Minibinder variants against a DUF2564 protein

The target was a DUF2564 domain-containing protein from the Bacillaceae, and the sequence used may represent a single domain.

Target sequence: MTQNSKKPYLQSDSVFTEIENAHLAVESAKKMVAAATMSLDDHAFNHAKQAIKNAKEAIVRAKASGEDPLLLQCEKELADAHHQLSETINHM

The starting design was a helical minibinder of 66 residues: SARRRAVRILKVHLRANGLFSEDITEILEEAEADPEMTNEEITDALMDELGPEHESMRGVIRAILA

Modelled complex:
């Protein structure tokens, strides 16, 4: 109950950090997919593919640290971004 | 702040691409600490460090900072 030098042990800080990292990674993937859609070049597609992979890994890490409704939103947003990238590649 | 979030996204992205370095970290920390540093100044500083073989990253960095 009593706080010492930081928030209640690692649970609050560690879980928040992993969830925020997952959200940032998903945001990066969304930005990279948008850039790839605009540029239509191989480097942009490679950056977007890598960003999606990294975001998936970040979500896995965040789930291992704890459950949070924000992770469900992260998964949905990432799936949407992945779909957009696939659509872009398919219509080239 | 918007700058702090953009810097965090850049750190995640550059680390994942194997482009993370002490010099990159220093530029990003300066960008977060100095609100007078413009997005183009940050982009230019990062690109100077990354080098011309990573020119495709310029658009990526701009998109994240915007």
């Amino acid at each position: 109950m009593t706080q010492n030098s930081k928030k209640p042990y690692l649970q609050s800080d560690s879980v928040f950090t992993e969830i925020e990292n997952a959200h940032l990674a998903v945001e990066s993937a969304k930005k990279m997919v948008a850039a790839a859609t605009m540029s239509l070049d191989d480097h942009a597609f490679n950056h977007a593919k890598q960003a999606i992979k990294n975001a998936k890994e970040a979500i896995v890490r965040a789930k291992a640290s704890g459950e949070d409704p924000l992770l469900l939103q992260c998964e949905k947003e990432l799936a949407d971004a992945h779909h957009q990238l696939s659509e872009t590649i398919n219509h080239m | 702040s918007a700058r702090r979030r953009a810097v965090r996204i850049l750190k995640v992205h550059l680390r994942a691409n194997g482009l993370f370095s002490e010099d990159i970290t220093e530029i990003l920390e300066e960008a977060e600490a100095d609100p007078e540093m413009t997005n183009e100044e940050i982009t230019d500083a990062l690109m100077d460090e990354l080098g011309p073989e990573h020119e495709s990253m310029r658009g990526v960095i701009r998109a994240i900072l915007a």

The site lay mostly along the target's helices. It mixed nonpolar residues, including L24, A25 and M32, with polar and charged ones such as E27, S28, K31, H47 and N54, while a loop supplied S14 and F16. All structures and binding outcomes described here were computed rather than measured.

1. K11T, in binder helix 1, gave a predicted gain in binding over the starting design. The start could not be placed reliably on the target, whereas the mutant adopted a defined pose with T11 against target F16. A short, uncharged side chain bearing a methyl group probably suited that aromatic ring better than a long, charged lysine. The mutant became the current lead, the design on which the next trial was built and with which it was compared.

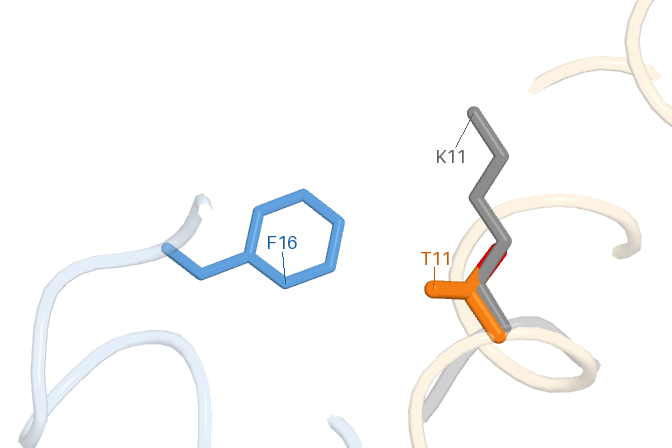
K11T beside target F16, with the old binder laid onto the new pose; the old side chain is gray, the new one orange and target residues blue. Throughout, dashed lines are the polar contacts of just the one model drawn; the discussion ignores those that don't recur across predictions.

2. R15Y, also in helix 1, was predicted to destabilize the complex. Binder R15 had made no consistent contact with the target, yet with tyrosine there the binding pose became uncertain. The contacts did not explain this, and arginine stayed.

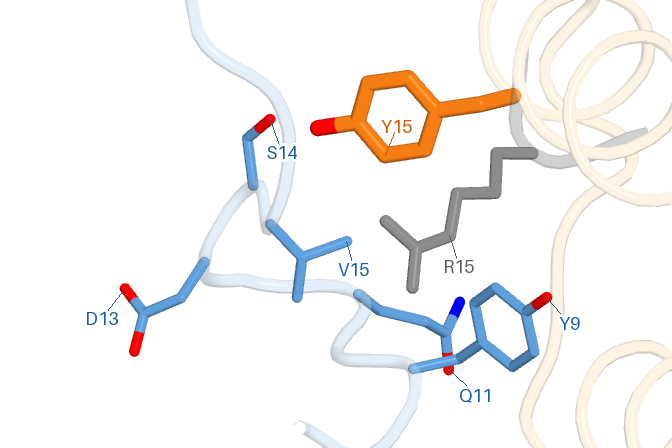
R15Y with target Y9, Q11, D13, S14 and V15.

3. At the next position along the helix, A16L produced a large predicted gain. Both side chains rested against target N54, and the larger leucine probably filled the space beside it more completely. Binder S56 lost its contact with target H47, but any cost was outweighed. L16 was carried forward.

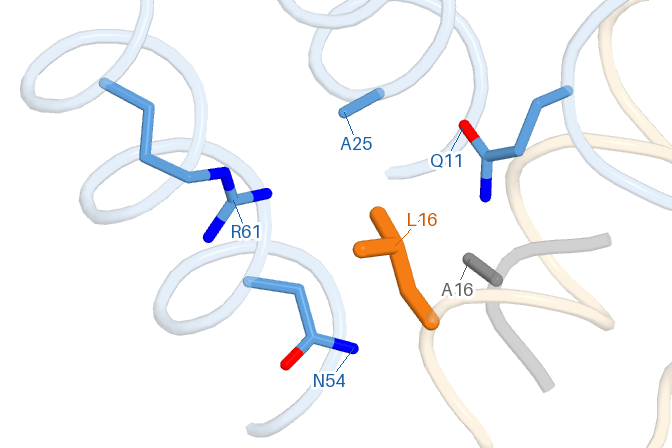
A16L among target Q11, A25, N54 and R61.

4. V12M brought a large predicted loss. Binder V12 had reached from helix 1 into a nonpolar patch formed by target F16, L24 and A25, and with methionine no reliable pose remained. Since both residues are hydrophobic, shape was the likely problem: the longer chain may not have fitted where compact valine did. Valine was retained.

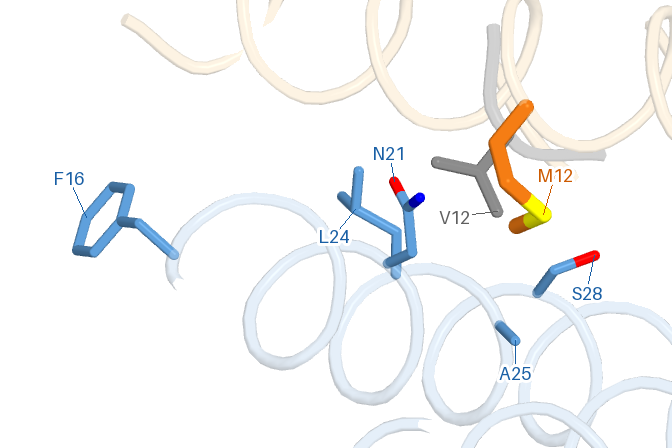
V12M with target F16, N21, L24, A25 and S28.

5. V60S, in helix 4, was predicted to stabilize the complex. Valine had lain against target M32 and H47. Serine kept the M32 contact and formed a hydrogen bond to H47, while binder M57 drew back from that histidine. A small hydroxyl side chain plausibly suited this boundary between nonpolar and polar surface, and S60 joined the current lead.

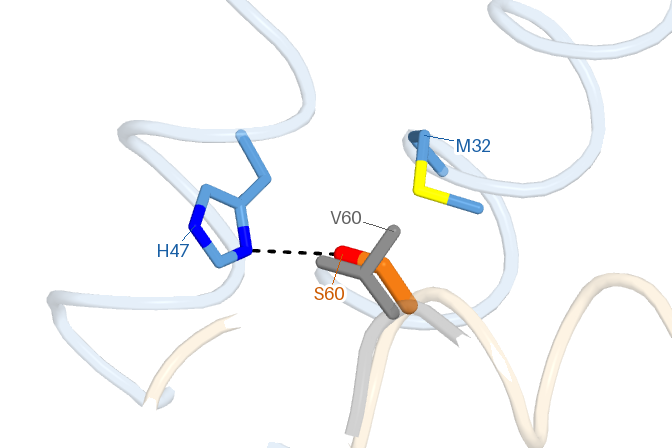
V60S beside target M32 and H47.

6. In helix 2, E22I led to a predicted loss. Glutamate had leaned against target Y9, whereas isoleucine only grazed target L10. The mutation may have given up a useful peripheral contact while leaving a hydrophobic group exposed to water. It was dropped.

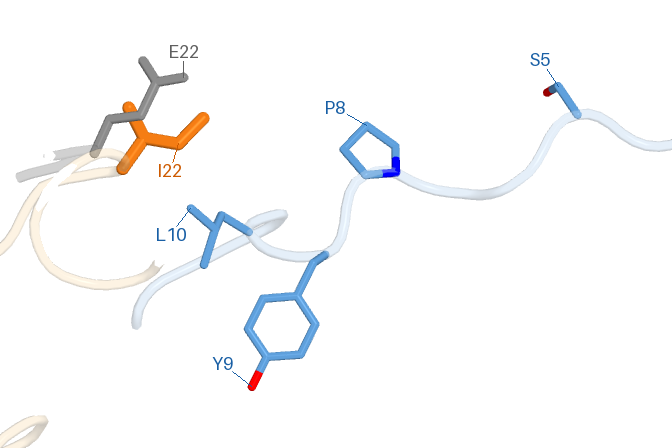
E22I near target S5, P8, Y9 and L10.

7. S56Q was predicted to destabilize the complex strongly. Binder S56, in helix 4, had touched target H43 and made a backbone hydrogen bond with target H47. Glutamine preserved the bond but lost the H43 contact, perhaps because its longer chain could not sit in the same space. Serine stayed.

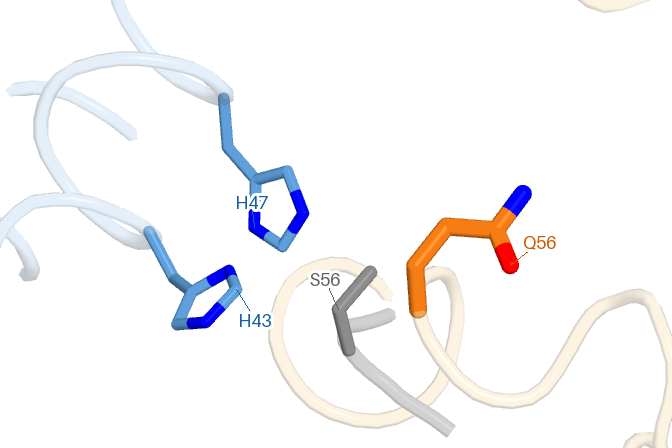
S56Q with target H43 and H47.

8. R8K, L16V and A63S together caused a large predicted loss. In helix 1, R8 had contacted target F16 and L24, but K8 reached only L24, while V16 still met target N54. In helix 4, position 63 brushed target K31, M32 and A35 both before and after. The lost F16 contact or the reduced bulk at position 16 could have mattered, but the trial did not separate their effects. None of the mutations was kept.

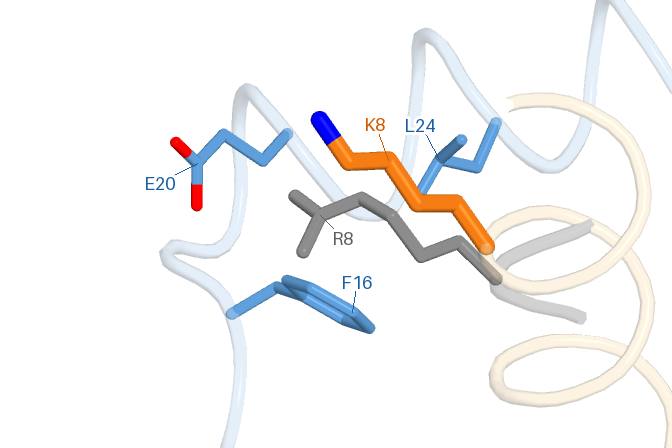
R8K with target F16, E20 and L24.

9. F20W left predicted binding essentially unchanged. Neither aromatic side chain made lasting contact with the target from this binder loop, so the larger ring apparently had nothing to engage. The current lead kept F20.

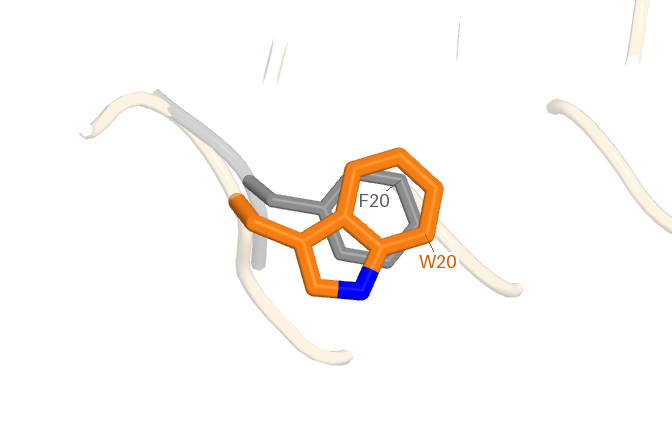
F20W, with no target residue close enough to be drawn.

10. R8L was predicted to be roughly neutral. Like arginine, leucine lay against target F16 and L24, which suggested that position 8 needed to cover this nonpolar surface more than it needed a charge. New contacts from binder V7 to target L10, and from binder T25 to target L10 and Q11, brought no clear benefit. R8 remained.

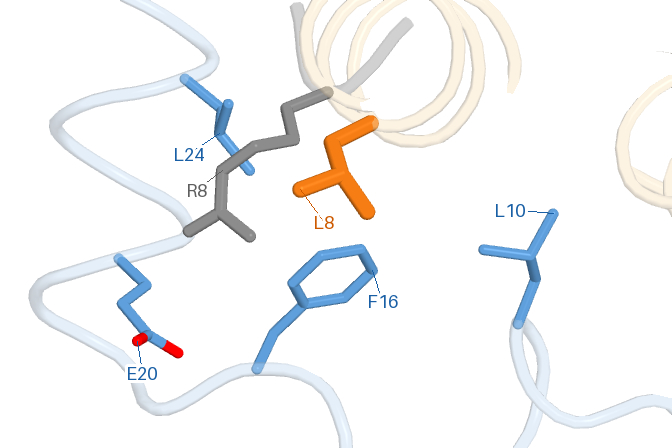
R8L with target L10, F16, E20 and L24.

11. A predicted loss followed L16Q. Glutamine still sat against target N54, as leucine had, but formed no hydrogen bond with it. Taken with the earlier alanine comparison, this suggested that nonpolar bulk was useful here even though the partner was polar. Leucine was kept.

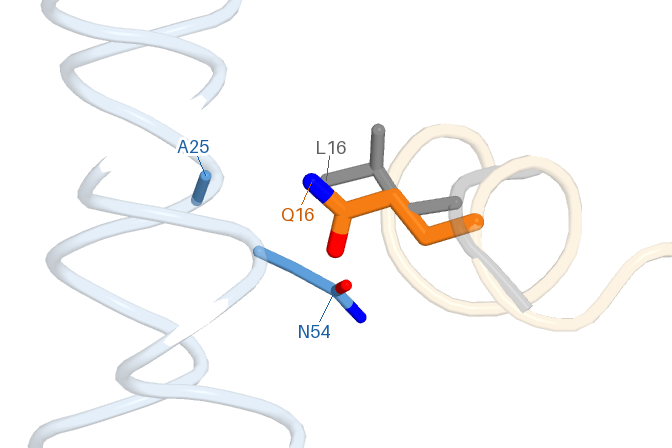
L16Q beside target A25 and N54.

12. I64W, in helix 4, was predicted to destabilize the complex severely. Isoleucine had nestled against target K31 and M32, whereas the tryptophan variant had no dependable pose. The broad, rigid indole was probably too large for this spot, and the mutation was discarded.

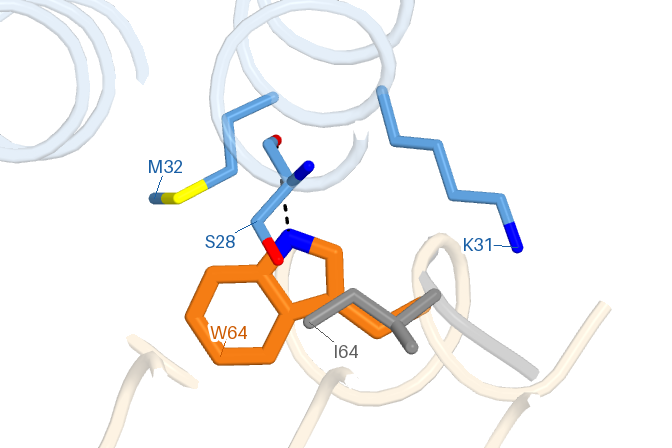
I64W with target S28, K31 and M32.

13. T25A, in helix 2, yielded a predicted gain. Threonine had only skimmed target Y9 and alanine made no persistent contact, so the interface offered little explanation. Alanine's greater preference for helices may have steadied the binder itself. A25 entered the current lead.

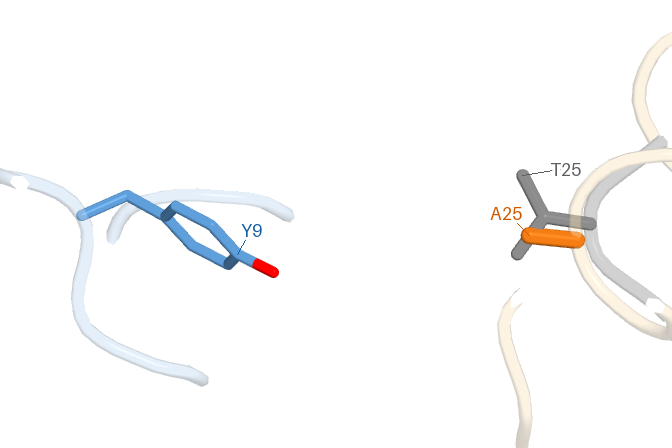
T25A near target Y9.

14. The combination of I9Q, E26A and M57Y was predicted to stabilize the complex. In helix 1, I9 had rested against target E27 and S28. Q9 lay along target E27 and K31, hydrogen-bonded to both, and made a backbone hydrogen bond with S28. An amide can both donate and accept hydrogen bonds, which plausibly suited these oppositely charged neighbors. In helix 4, Y57 settled against target H47, which methionine had only grazed, while position 26 in helix 2 had no regular contact in either form. Elsewhere, binder H13 lost its hydrogen bond to target S28, and binder I64 gained contact with S28 and exchanged its packing against K31 for a backbone hydrogen bond. All three mutations were carried forward, though none could be credited alone.

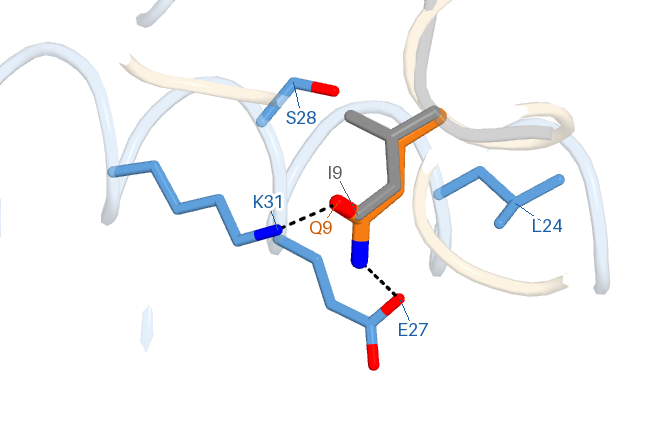
I9Q with target L24, E27, S28 and K31.

15. E29Q made no appreciable difference to predicted binding. Neither residue engaged the target consistently from this helix 2 position, so its negative charge appeared dispensable. The current lead was unchanged.

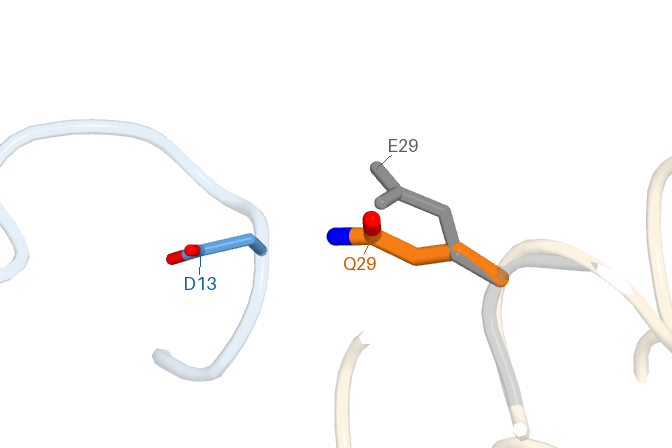
E29Q and target D13, with the old binder laid onto the new pose.

16. With E29D, predicted binding stayed about level. Aspartate kept the charge on a shorter chain and, like glutamate, found no stable partner on the target. E29 was retained.

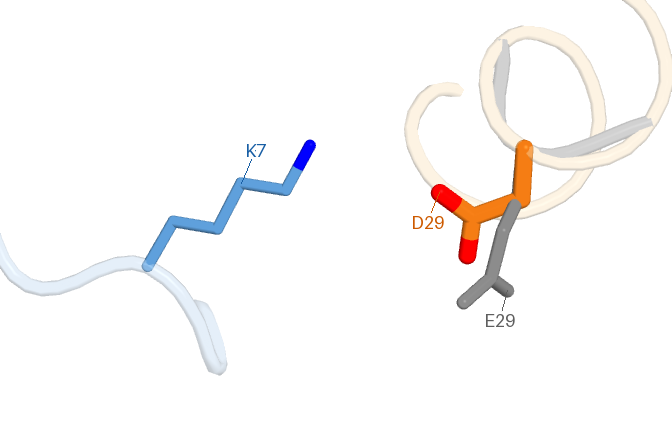
E29D and target K7, with the old binder laid onto the new pose.

17. Q9F, H13W and S56T together resulted in a large predicted loss. Binder Q9 had hydrogen-bonded to target E27 and K31, binder H13 had rested on target M32, and binder S56 had lightly touched target H47. The mutant could not be placed with confidence. Removing the amide and crowding helix 1 with larger rings were plausible causes, but a contribution from S56T could not be excluded. The set was rejected.

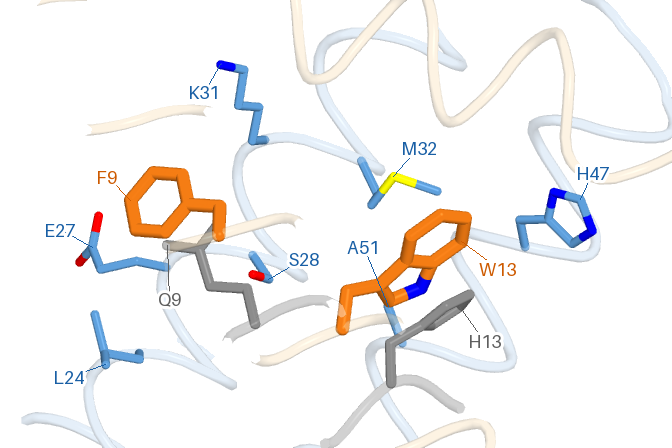
Q9F and H13W with target L24, E27, S28, K31, M32, H47 and A51.

The best design overall was the one from trial 14, carrying I9Q, K11T, A16L, T25A, E26A, M57Y and V60S. It showed a large predicted gain over the start and had a confidently modelled interface.

Its sequence: SARRRAVRQLTVHLRLNGLFSEDIAAILEEAEADPEMTNEEITDALMDELGPEHESYRGSIRAILA

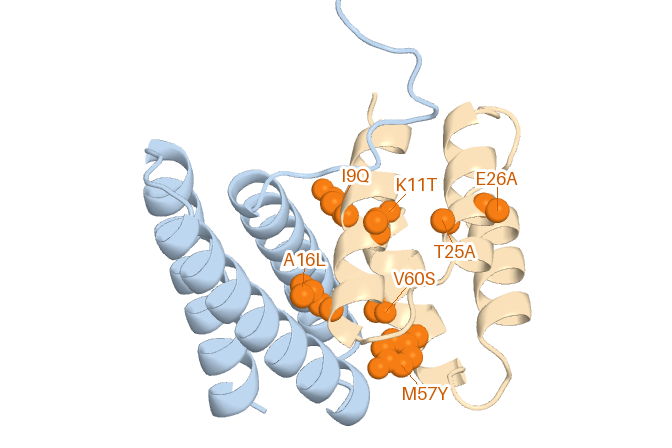
The whole final complex, with the target pale blue, the binder pale orange and the side chains that differ from the start as orange spheres.

In this model, binder helices 1 and 4 carried the interface. On helix 1, the predictions favored covering the target's F16, L24 and A25 patch with arginine or leucine at binder position 8, threonine at 11 and compact valine at 12. They preferred leucine to alanine or glutamine at 16, against target N54. Along the polar edge, binder Q9 hydrogen-bonded to target E27 and K31, although it was favored only as part of a group. Binder R5, which was never varied, formed a salt bridge with target E27, hydrogen-bonded to H23 and touched L24, while binder H13 met target M32.

On helix 4, the predictions favored small serines at 56 and 60, and isoleucine at 64 against target S28 and M32. In the best design, binder S60 touched target M32 but no longer showed its hydrogen bond to target H47, against which binder Y57 now lay. Away from the main interface, alanine was favored at 25, and the substitutions tried at 20 and 29 made little difference. The predictions argued against extra bulk at 12, 56 and 64, tyrosine at 15, isoleucine at 22, and the combination that put large aromatic rings at 9 and 13.